Client: What surface does this nanobody cover on the mitochondrial PGP phosphatase from Kickxellaceae?

Target: MVQWFNAAGVRSVIEVVTRPRLLLPHMVVPDIRSLPLEVLQRRGIRFLVFDKDNCLTAPYSTHLHPPFATAWLRCKTLFPGRILVVSNSAGTKDDHAHSEAAAIERALGVPVLRHAVKKPGCAAEILEKLGQMACQAAGPGHIAVVGDRLATDIVLANKAHMLAIWTTEIIARKGDSAVAAALRQIEHRAYRVLRRAGIRAPPHESGIPDCAAAPSQKEAKQKNKTK

Starting binder: QLQLVESGGGLVQAGGSLRLSCTASGSVAAMGWFRQGPGKEREFVASINVYDTSPYYVDSVKGRFTISRDNAKNTLYLQMNSLKSEDTAVYYCAALGANPIDTRVHWGKGTRVTVSS

In silico complex, binder last:
Amino acid sequence: MVQWFNAAGVRSVIEVVTRPRLLLPHMVVPDIRSLPLEVLQRRGIRFLVFDKDNCLTAPYSTHLHPPFATAWLRCKTLFPGRILVVSNSAGTKDDHAHSEAAAIERALGVPVLRHAVKKPGCAAEILEKLGQMACQAAGPGHIAVVGDRLATDIVLANKAHMLAIWTTEIIARKGDSAVAAALRQIEHRAYRVLRRAGIRAPPHESGIPDCAAAPSQKEAKQKNKTK
Amino acid sequence: QLQLVESGGGLVQAGGSLRLSCTASGSVAAMGWFRQGPGKEREFVASINVYDTSPYYVDSVKGRFTISRDNAKNTLYLQMNSLKSEDTAVYYCAALGANPIDTRVHWGKGTRVTVSS
Repeated sequence: MVQWFNAAGVRSVIEVVTRPRLLLPHMVVPDIRSLPLEVLQRRGIRFLVFDKDNCLTAPYSTHLHPPFATAWLRCKTLFPGRILVVSNSAGTKDDHAHSEAAAIERALGVPVLRHAVKKPGCAAEILEKLGQMACQAAGPGHIAVVGDRLATDIVLANKAHMLAIWTTEIIARKGDSAVAAALRQIEHRAYRVLRRAGIRAPPHESGIPDCAAAPSQKEAKQKNKTK
Repeated sequence: QLQLVESGGGLVQAGGSLRLSCTASGSVAAMGWFRQGPGKEREFVASINVYDTSPYYVDSVKGRFTISRDNAKNTLYLQMNSLKSEDTAVYYCAALGANPIDTRVHWGKGTRVTVSS
């Protein structure tokens, strides 16, 4: 019959079917403006790994989405030298001479990973690069992955025992591939179904999400010091 | 080159008030206030979105500090009320320039705020 599957696609479907928890994020935000950076720091997160398209930039743009400028300022200031961008187009063999990766680095002011294995399979390359940037080993319990795709970004984070943060609002439909848009719609439906079934992400070392906290409450566990 | 000039720091008694100002020499995409206390890492205080007026504050200053921006003067303000000794720090203005090719963070030199008990 139809040969629309390839080996990587077949592995991805099998993995999702057998371990559906890998699709579930620890945290869901509309976009990076809603990242609770101070909470992340208090919970031990020291590194941020961002997807590029529909997370930081419009598709095929090298420039930060202008409404995100204030959030990006906060990210770069609170995580200096600790931010990495990972793209399945830029910095891969599909990126001739890695020229797209270099352009994005200049525009965003942070490194873009050069990697042979695409998301969700590039965790080892991410860990190596973060360790080089910090001049010390980068433990997964200290790393948050932020992205708009469950099958790539969230699965990557969960398989690598990193914190999975899902951004649900896209920046621009224009320039987005029809296949990517269709897969995104399927992913949003799958998320709702799995959540209704009570499925949750694998536990993360940070303790996020906080199972002891009331829903939608942001509670500071730190003692209130009034001195 | 984008330059940031802060003013308004000083010595104040606990419970007192200060107003910090930061004027940018050119177009900015974002501005915010950060601080670094003695022996501590730099931390975020407040920011305001250039595309709307929604302010954002770290929890420890909510209700006491107010951030605002005068677009005509290209100036960011931080009104600090009910000051506490833990607010003692050097306060820095930070900005991203409006140049879409260069989004480096630009910093002012800082203004010292000392809150005596």

Consultant: A mostly helical patch with nearby loops, mixing nonpolar, polar and basic side chains. All structures and outcomes here are computed, and none is measured. Numbering is sequential along each chain, with no antibody scheme.

Initially, binder Leu96 rests on target Ala69, Trp72 and Leu73, while binder Tyr51 covers target Pro66 and Pro67. Binder Thr103 forms hydrogen bonds with target Lys76 and Ala107. Each step alters the template, the best design so far.

Client: What happens on changing binder Asp102 to Asn?

Consultant: It comes out ahead in the prediction and becomes the template. Aspartate has no steady target contact, whereas asparagine grazes target Arg106 and Ala107. Binder Tyr51 loses target Pro67. A neutral amide may be easier to shield from water, but such light contacts leave the reason uncertain.

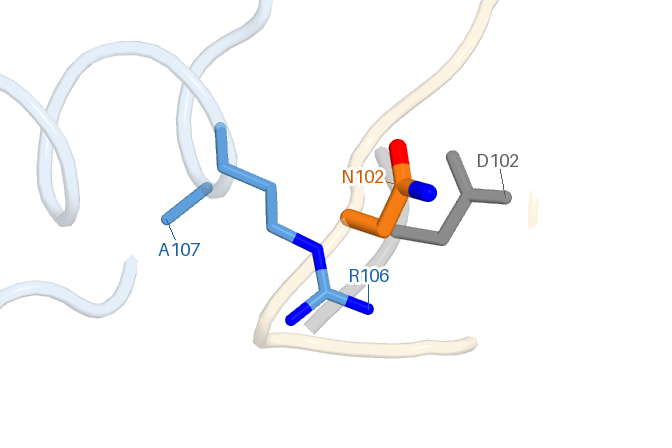
Binder Asp102 (old side chain, gray) to Asn (new, orange), with target Arg106 and Ala107 (blue). These views use one predicted model apiece and draw its polar contacts as dashes; the text follows the consensus of the predictions, so the two can differ.

Client: And binder Pro100 to Glu?

Consultant: That comes out behind, so proline stays. Its ring lies against target His63, while glutamate finds no lasting partner. Losing that contact or the ring's stiffness may be the cost.

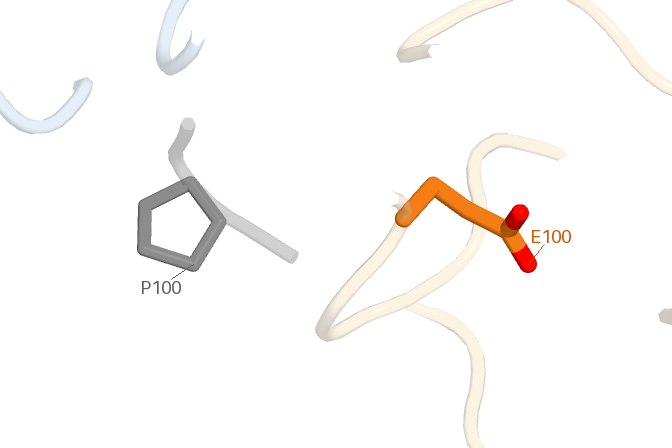
Binder Pro100 to Glu, with the old binder laid onto the new pose.

Client: What about binder Thr53 to Gly with Pro55 to Ile?

Consultant: The prediction puts this far ahead, and both changes carry forward. Neither position has a steady target contact before or after. However, binder Ser47 now meets target Thr70, and binder Asn49 hydrogen-bonds to the backbone of target Pro66. The pair may let this segment settle differently, though neither earns individual credit.

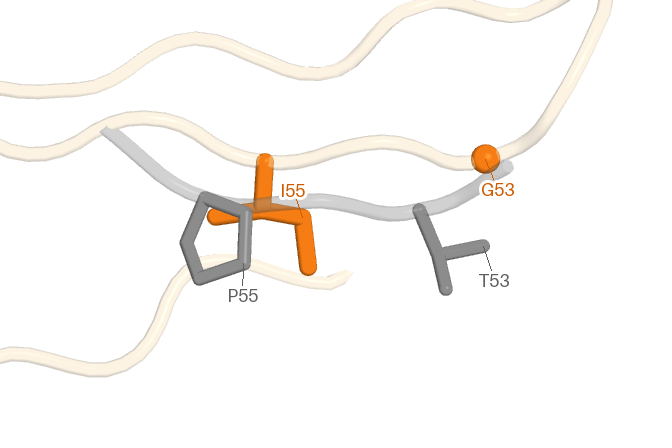
Binder Pro55 to Ile and Thr53 to Gly.

Client: Binder Ala30 to Leu and Tyr51 to Met?

Consultant: Far behind in the prediction, so the template stands. The alanine sits against target Ala69 and Thr70, and the tyrosine against target Pro66 and Pro67. The variant cannot be placed reliably, so crowding by leucine and loss of ring stacking are only possibilities.

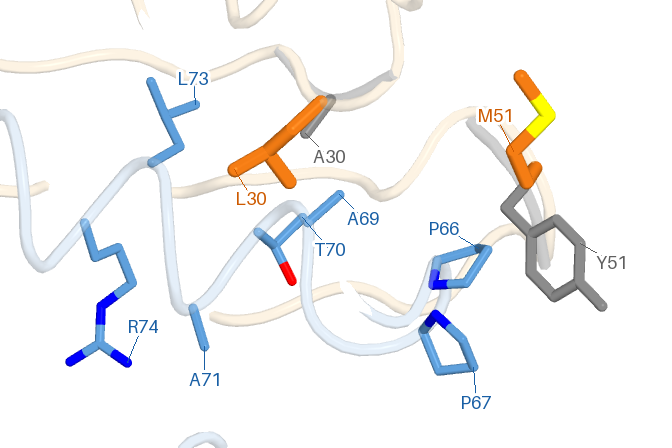
Binder Ala30 to Leu and Tyr51 to Met, laid onto the earlier pose near target Pro66, Pro67, Ala69 and Thr70.

Client: How does binder Pro100 to Leu with Arg104 to Gly fare?

Consultant: It comes out about level and is not kept. Position 100 trades target His63 for Ala107, while position 104 brushes target Lys76 either way. Binder Thr103 exchanges hydrogen bonds to target Ala107 for packing, so gains and losses may cancel.

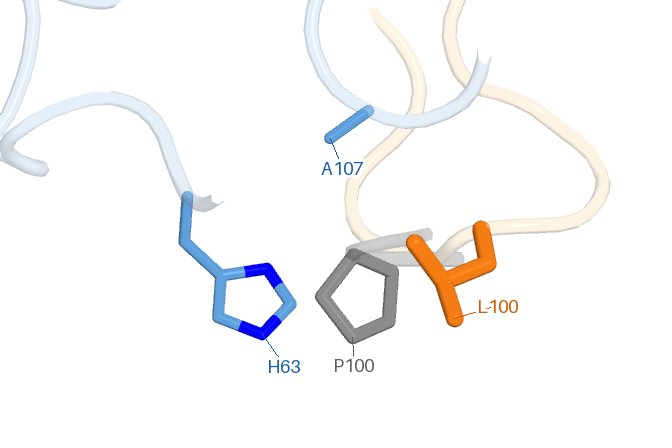
Binder Pro100 to Leu, with target His63 and Ala107.

Client: Binder Ala94 to Met?

Consultant: This step falls far behind in the prediction and is dropped. Alanine only just reaches target Leu73, and methionine yields no trustworthy placement. There is probably too little room for the longer side chain.

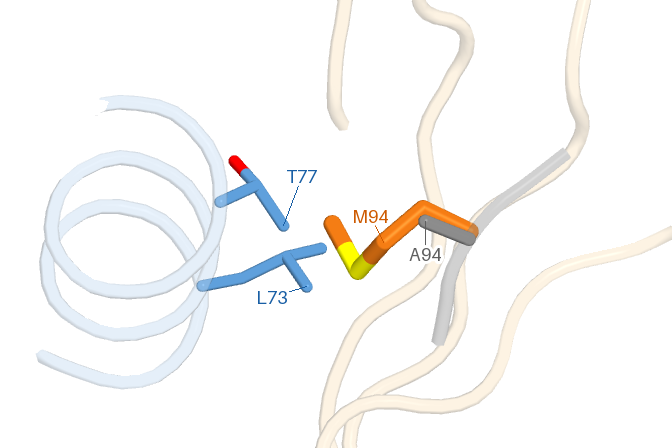
Binder Ala94 to Met, laid onto the earlier pose near target Leu73 and Thr77.

Client: What about binder Tyr56 to His with Ile101 to Asp?

Consultant: The pair comes out ahead, giving a new template. Aspartate keeps isoleucine's backbone hydrogen bond with target Ala107 and adds a bond to target His63, a suitable partner for a carboxylate. The new histidine touches target Arg74 more lightly than tyrosine does, while binder Phe34 gains contact there. The added bond plausibly helps, but neither change is isolated.

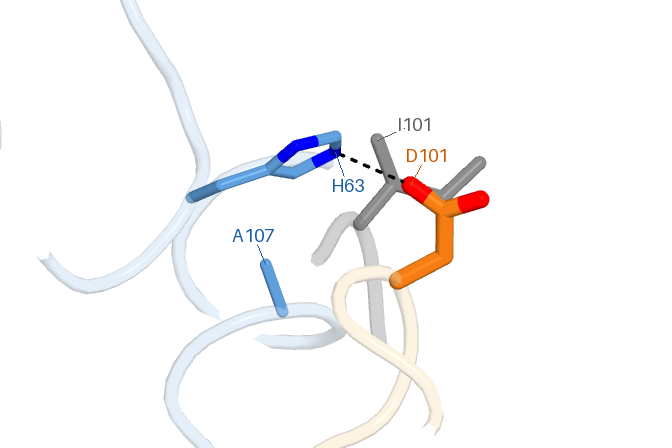
Binder Ile101 to Asp, with target His63 and Ala107.

Client: Binder Leu96 to Ile and Pro100 to Asn?

Consultant: They land far behind in the prediction, and neither stays. Isoleucine, branching nearer the backbone, holds target Trp72 and Leu73 but loses Ala69. Position 100 still meets target His63, yet binder Asp101 loses its bond there, and binder Phe34 leaves target Arg74. Poorer fit or a looser loop could be responsible.

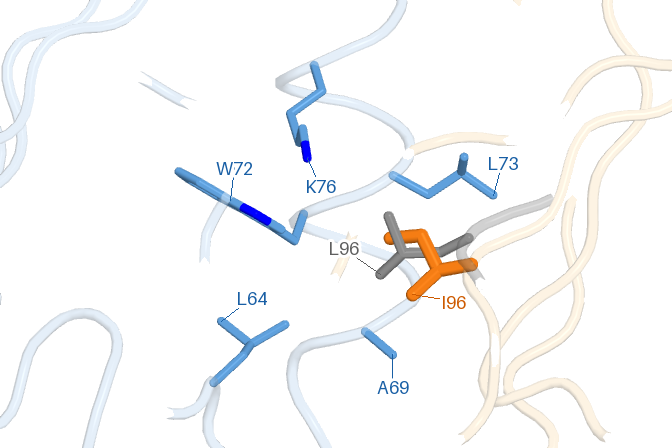
Binder Leu96 to Ile, with target Ala69, Trp72 and Leu73.

Client: And binder Tyr51 to Asp with Leu96 to Pro?

Consultant: The template stays far ahead of this variant. Tyrosine covers target Pro66 and Pro67, whereas aspartate merely skims Pro66. At position 96, proline keeps target Leu73 but gives up Ala69 and Trp72. Both changes shrink nonpolar contact, a likely cause.

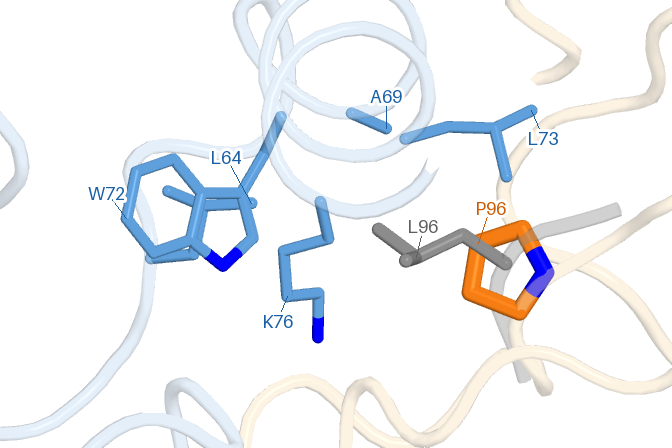
Binder Leu96 to Pro, with target Ala69, Trp72 and Leu73.

Client: Binder Asn49 to His with Leu96 to Val?

Consultant: This comes out far behind and is set aside. Histidine preserves asparagine's bonds to the backbone of target Pro66 and Pro67 and adds packing. The shorter valine reaches only target Leu73, and binder Tyr51 loses target Pro67. New contacts with target Leu64 and Leu78 apparently cannot compensate, though either change could be at fault.

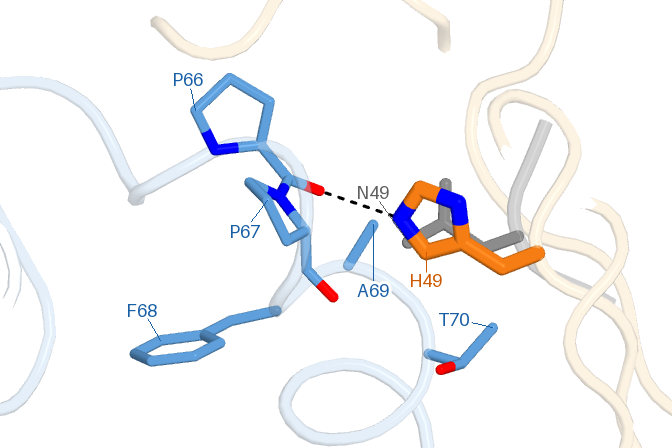
Binder Asn49 to His, with target Pro66, Pro67, Ala69 and Thr70.

Client: How about binder Met31 to Glu and Pro100 to Thr?

Consultant: Behind in the prediction, leaving the template unchanged. Position 31 still grazes target Leu73 and position 100 still meets target His63, while binder Phe34 loses target Arg74. These contacts explain little, but a charge at a normally inward-facing position may disturb the nanobody.

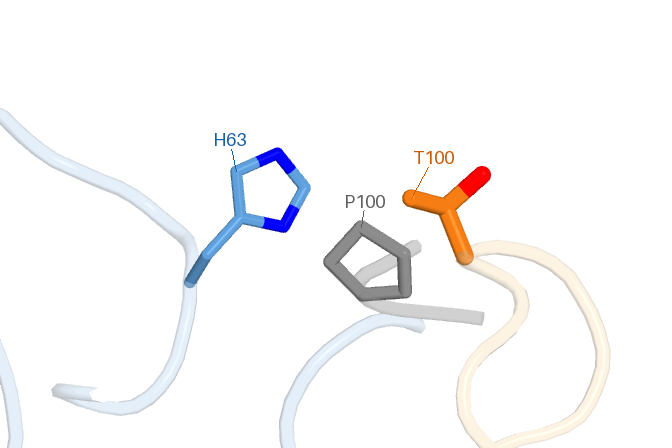
Binder Pro100 to Thr, with target His63.

Client: Binder Pro100 to Tyr and Asp101 to Trp?

Consultant: The prediction places them behind, so neither carries forward. Tyrosine rests on target His63 as proline does. Tryptophan retains the backbone bond with target Ala107 but lacks aspartate's bond to His63, which may account for some of the decline.

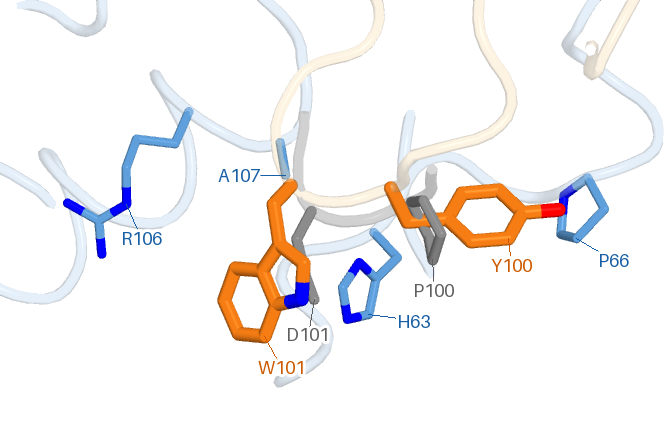
Binder Pro100 to Tyr and Asp101 to Trp, with target His63, Pro66, Arg106 and Ala107.

Client: What follows from binder Ser47 to Gln with Val105 to Gly?

Consultant: A near tie in the prediction, and the template remains. Glutamine keeps serine's contact with target Thr70 and adds hydrogen bonds to that residue's backbone and to target Arg74. Glycine surrenders valine's packing against target Leu73, Lys76 and Thr77, while binder Ala94 and Trp107 gain contacts there. These effects may offset each other.

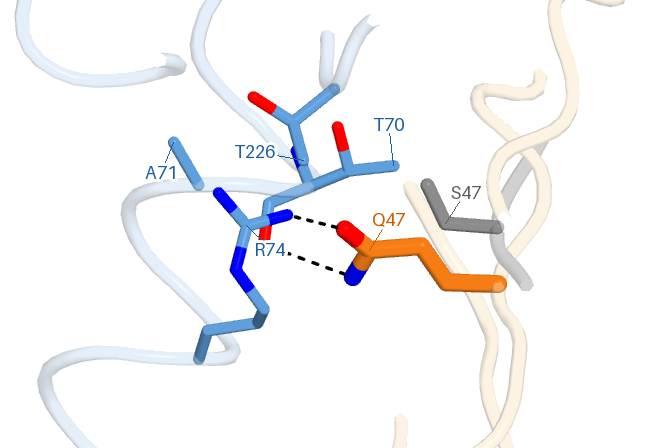
Binder Ser47 to Gln, with target Thr70, Ala71 and Arg74.

Client: Binder Ala30 to Tyr and Asn49 to Lys?

Consultant: That step comes out far behind and is discarded. In the template, alanine fits against target Ala69 and Thr70, and asparagine bonds to the backbone of target Pro66 and Pro67. Larger side chains may crowd this spot, but with no dependable pose that remains an inference.

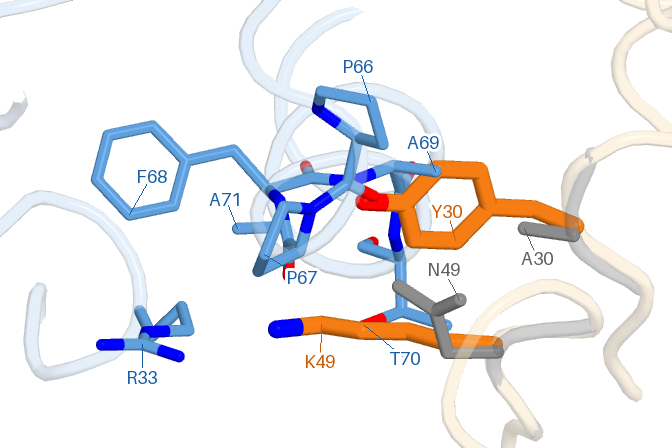
Binder Asn49 to Lys and Ala30 to Tyr, laid onto the earlier pose near target Pro66, Pro67, Ala69 and Thr70.

Client: And binder Ala29 to Glu with Asn49 to Asp?

Consultant: Far behind in the prediction, so both are left out. Position 29 brushes target Ala69 either way. Aspartate bonds to target Thr70 but loses the backbone bonds to Pro66 and Pro67, probably because it lacks asparagine's hydrogen-bond donor. Binder Phe34 and Ser47 also lose contacts, and the glutamate may share the blame.

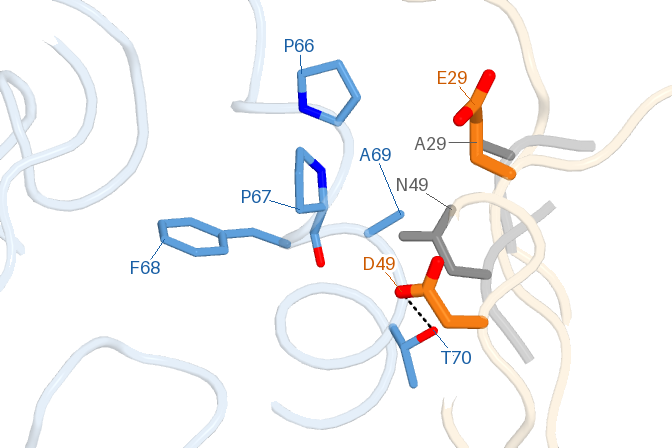
Binder Asn49 to Asp and Ala29 to Glu, with target Pro66, Pro67, Ala69 and Thr70.

Client: Which design leads overall?

Consultant: The binder carrying Thr53 to Gly, Pro55 to Ile, Tyr56 to His, Ile101 to Asp and Asp102 to Asn. It comes out far ahead of the start, with a confidently predicted interface.

Its sequence: QLQLVESGGGLVQAGGSLRLSCTASGSVAAMGWFRQGPGKEREFVASINVYDGSIHYVDSVKGRFTISRDNAKNTLYLQMNSLKSEDTAVYYCAALGANPDNTRVHWGKGTRVTVSS

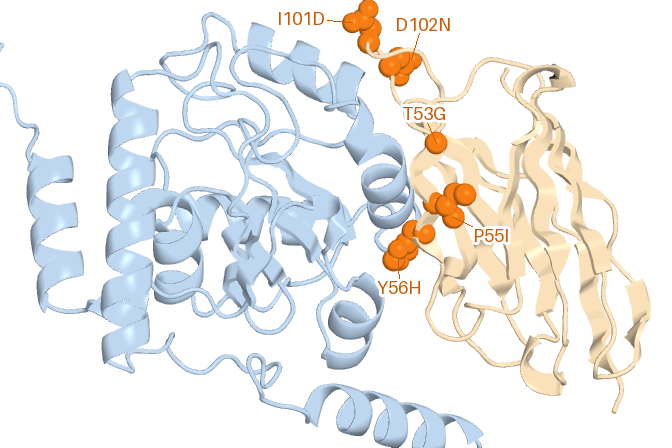
The whole final complex, target pale blue and binder pale orange, with side chains that differ from the start as orange spheres.

Client: So what does this target want from a binder?

Consultant: The predictions favor nonpolar packing flanked by hydrogen bonds. They prefer binder Leu96 against target Ala69, Trp72 and Leu73, and aromatic binder Tyr51 over target Pro66 and Pro67. Binder Asn49 offers an amide to those prolines' backbone, Asp101 offers a carboxylate to target His63, and Thr103 bonds to target Lys76 and Ala107. Binder Phe34, Phe44, Val105 and Trp107 cover the helix around target Arg74 and Thr77, although Val105 can give way when Gln47 is present.

Within the binder, the predictions also favor small residues at 30 and 94, neutral Asn102, Pro100, and Gly53 paired with Ile55. They disfavor bulk at 30 or 94, charge at 49, shorter or differently branched residues at 96, and glutamate at 100. Most of these preferences come from paired changes, so individual contributions remain uncertain.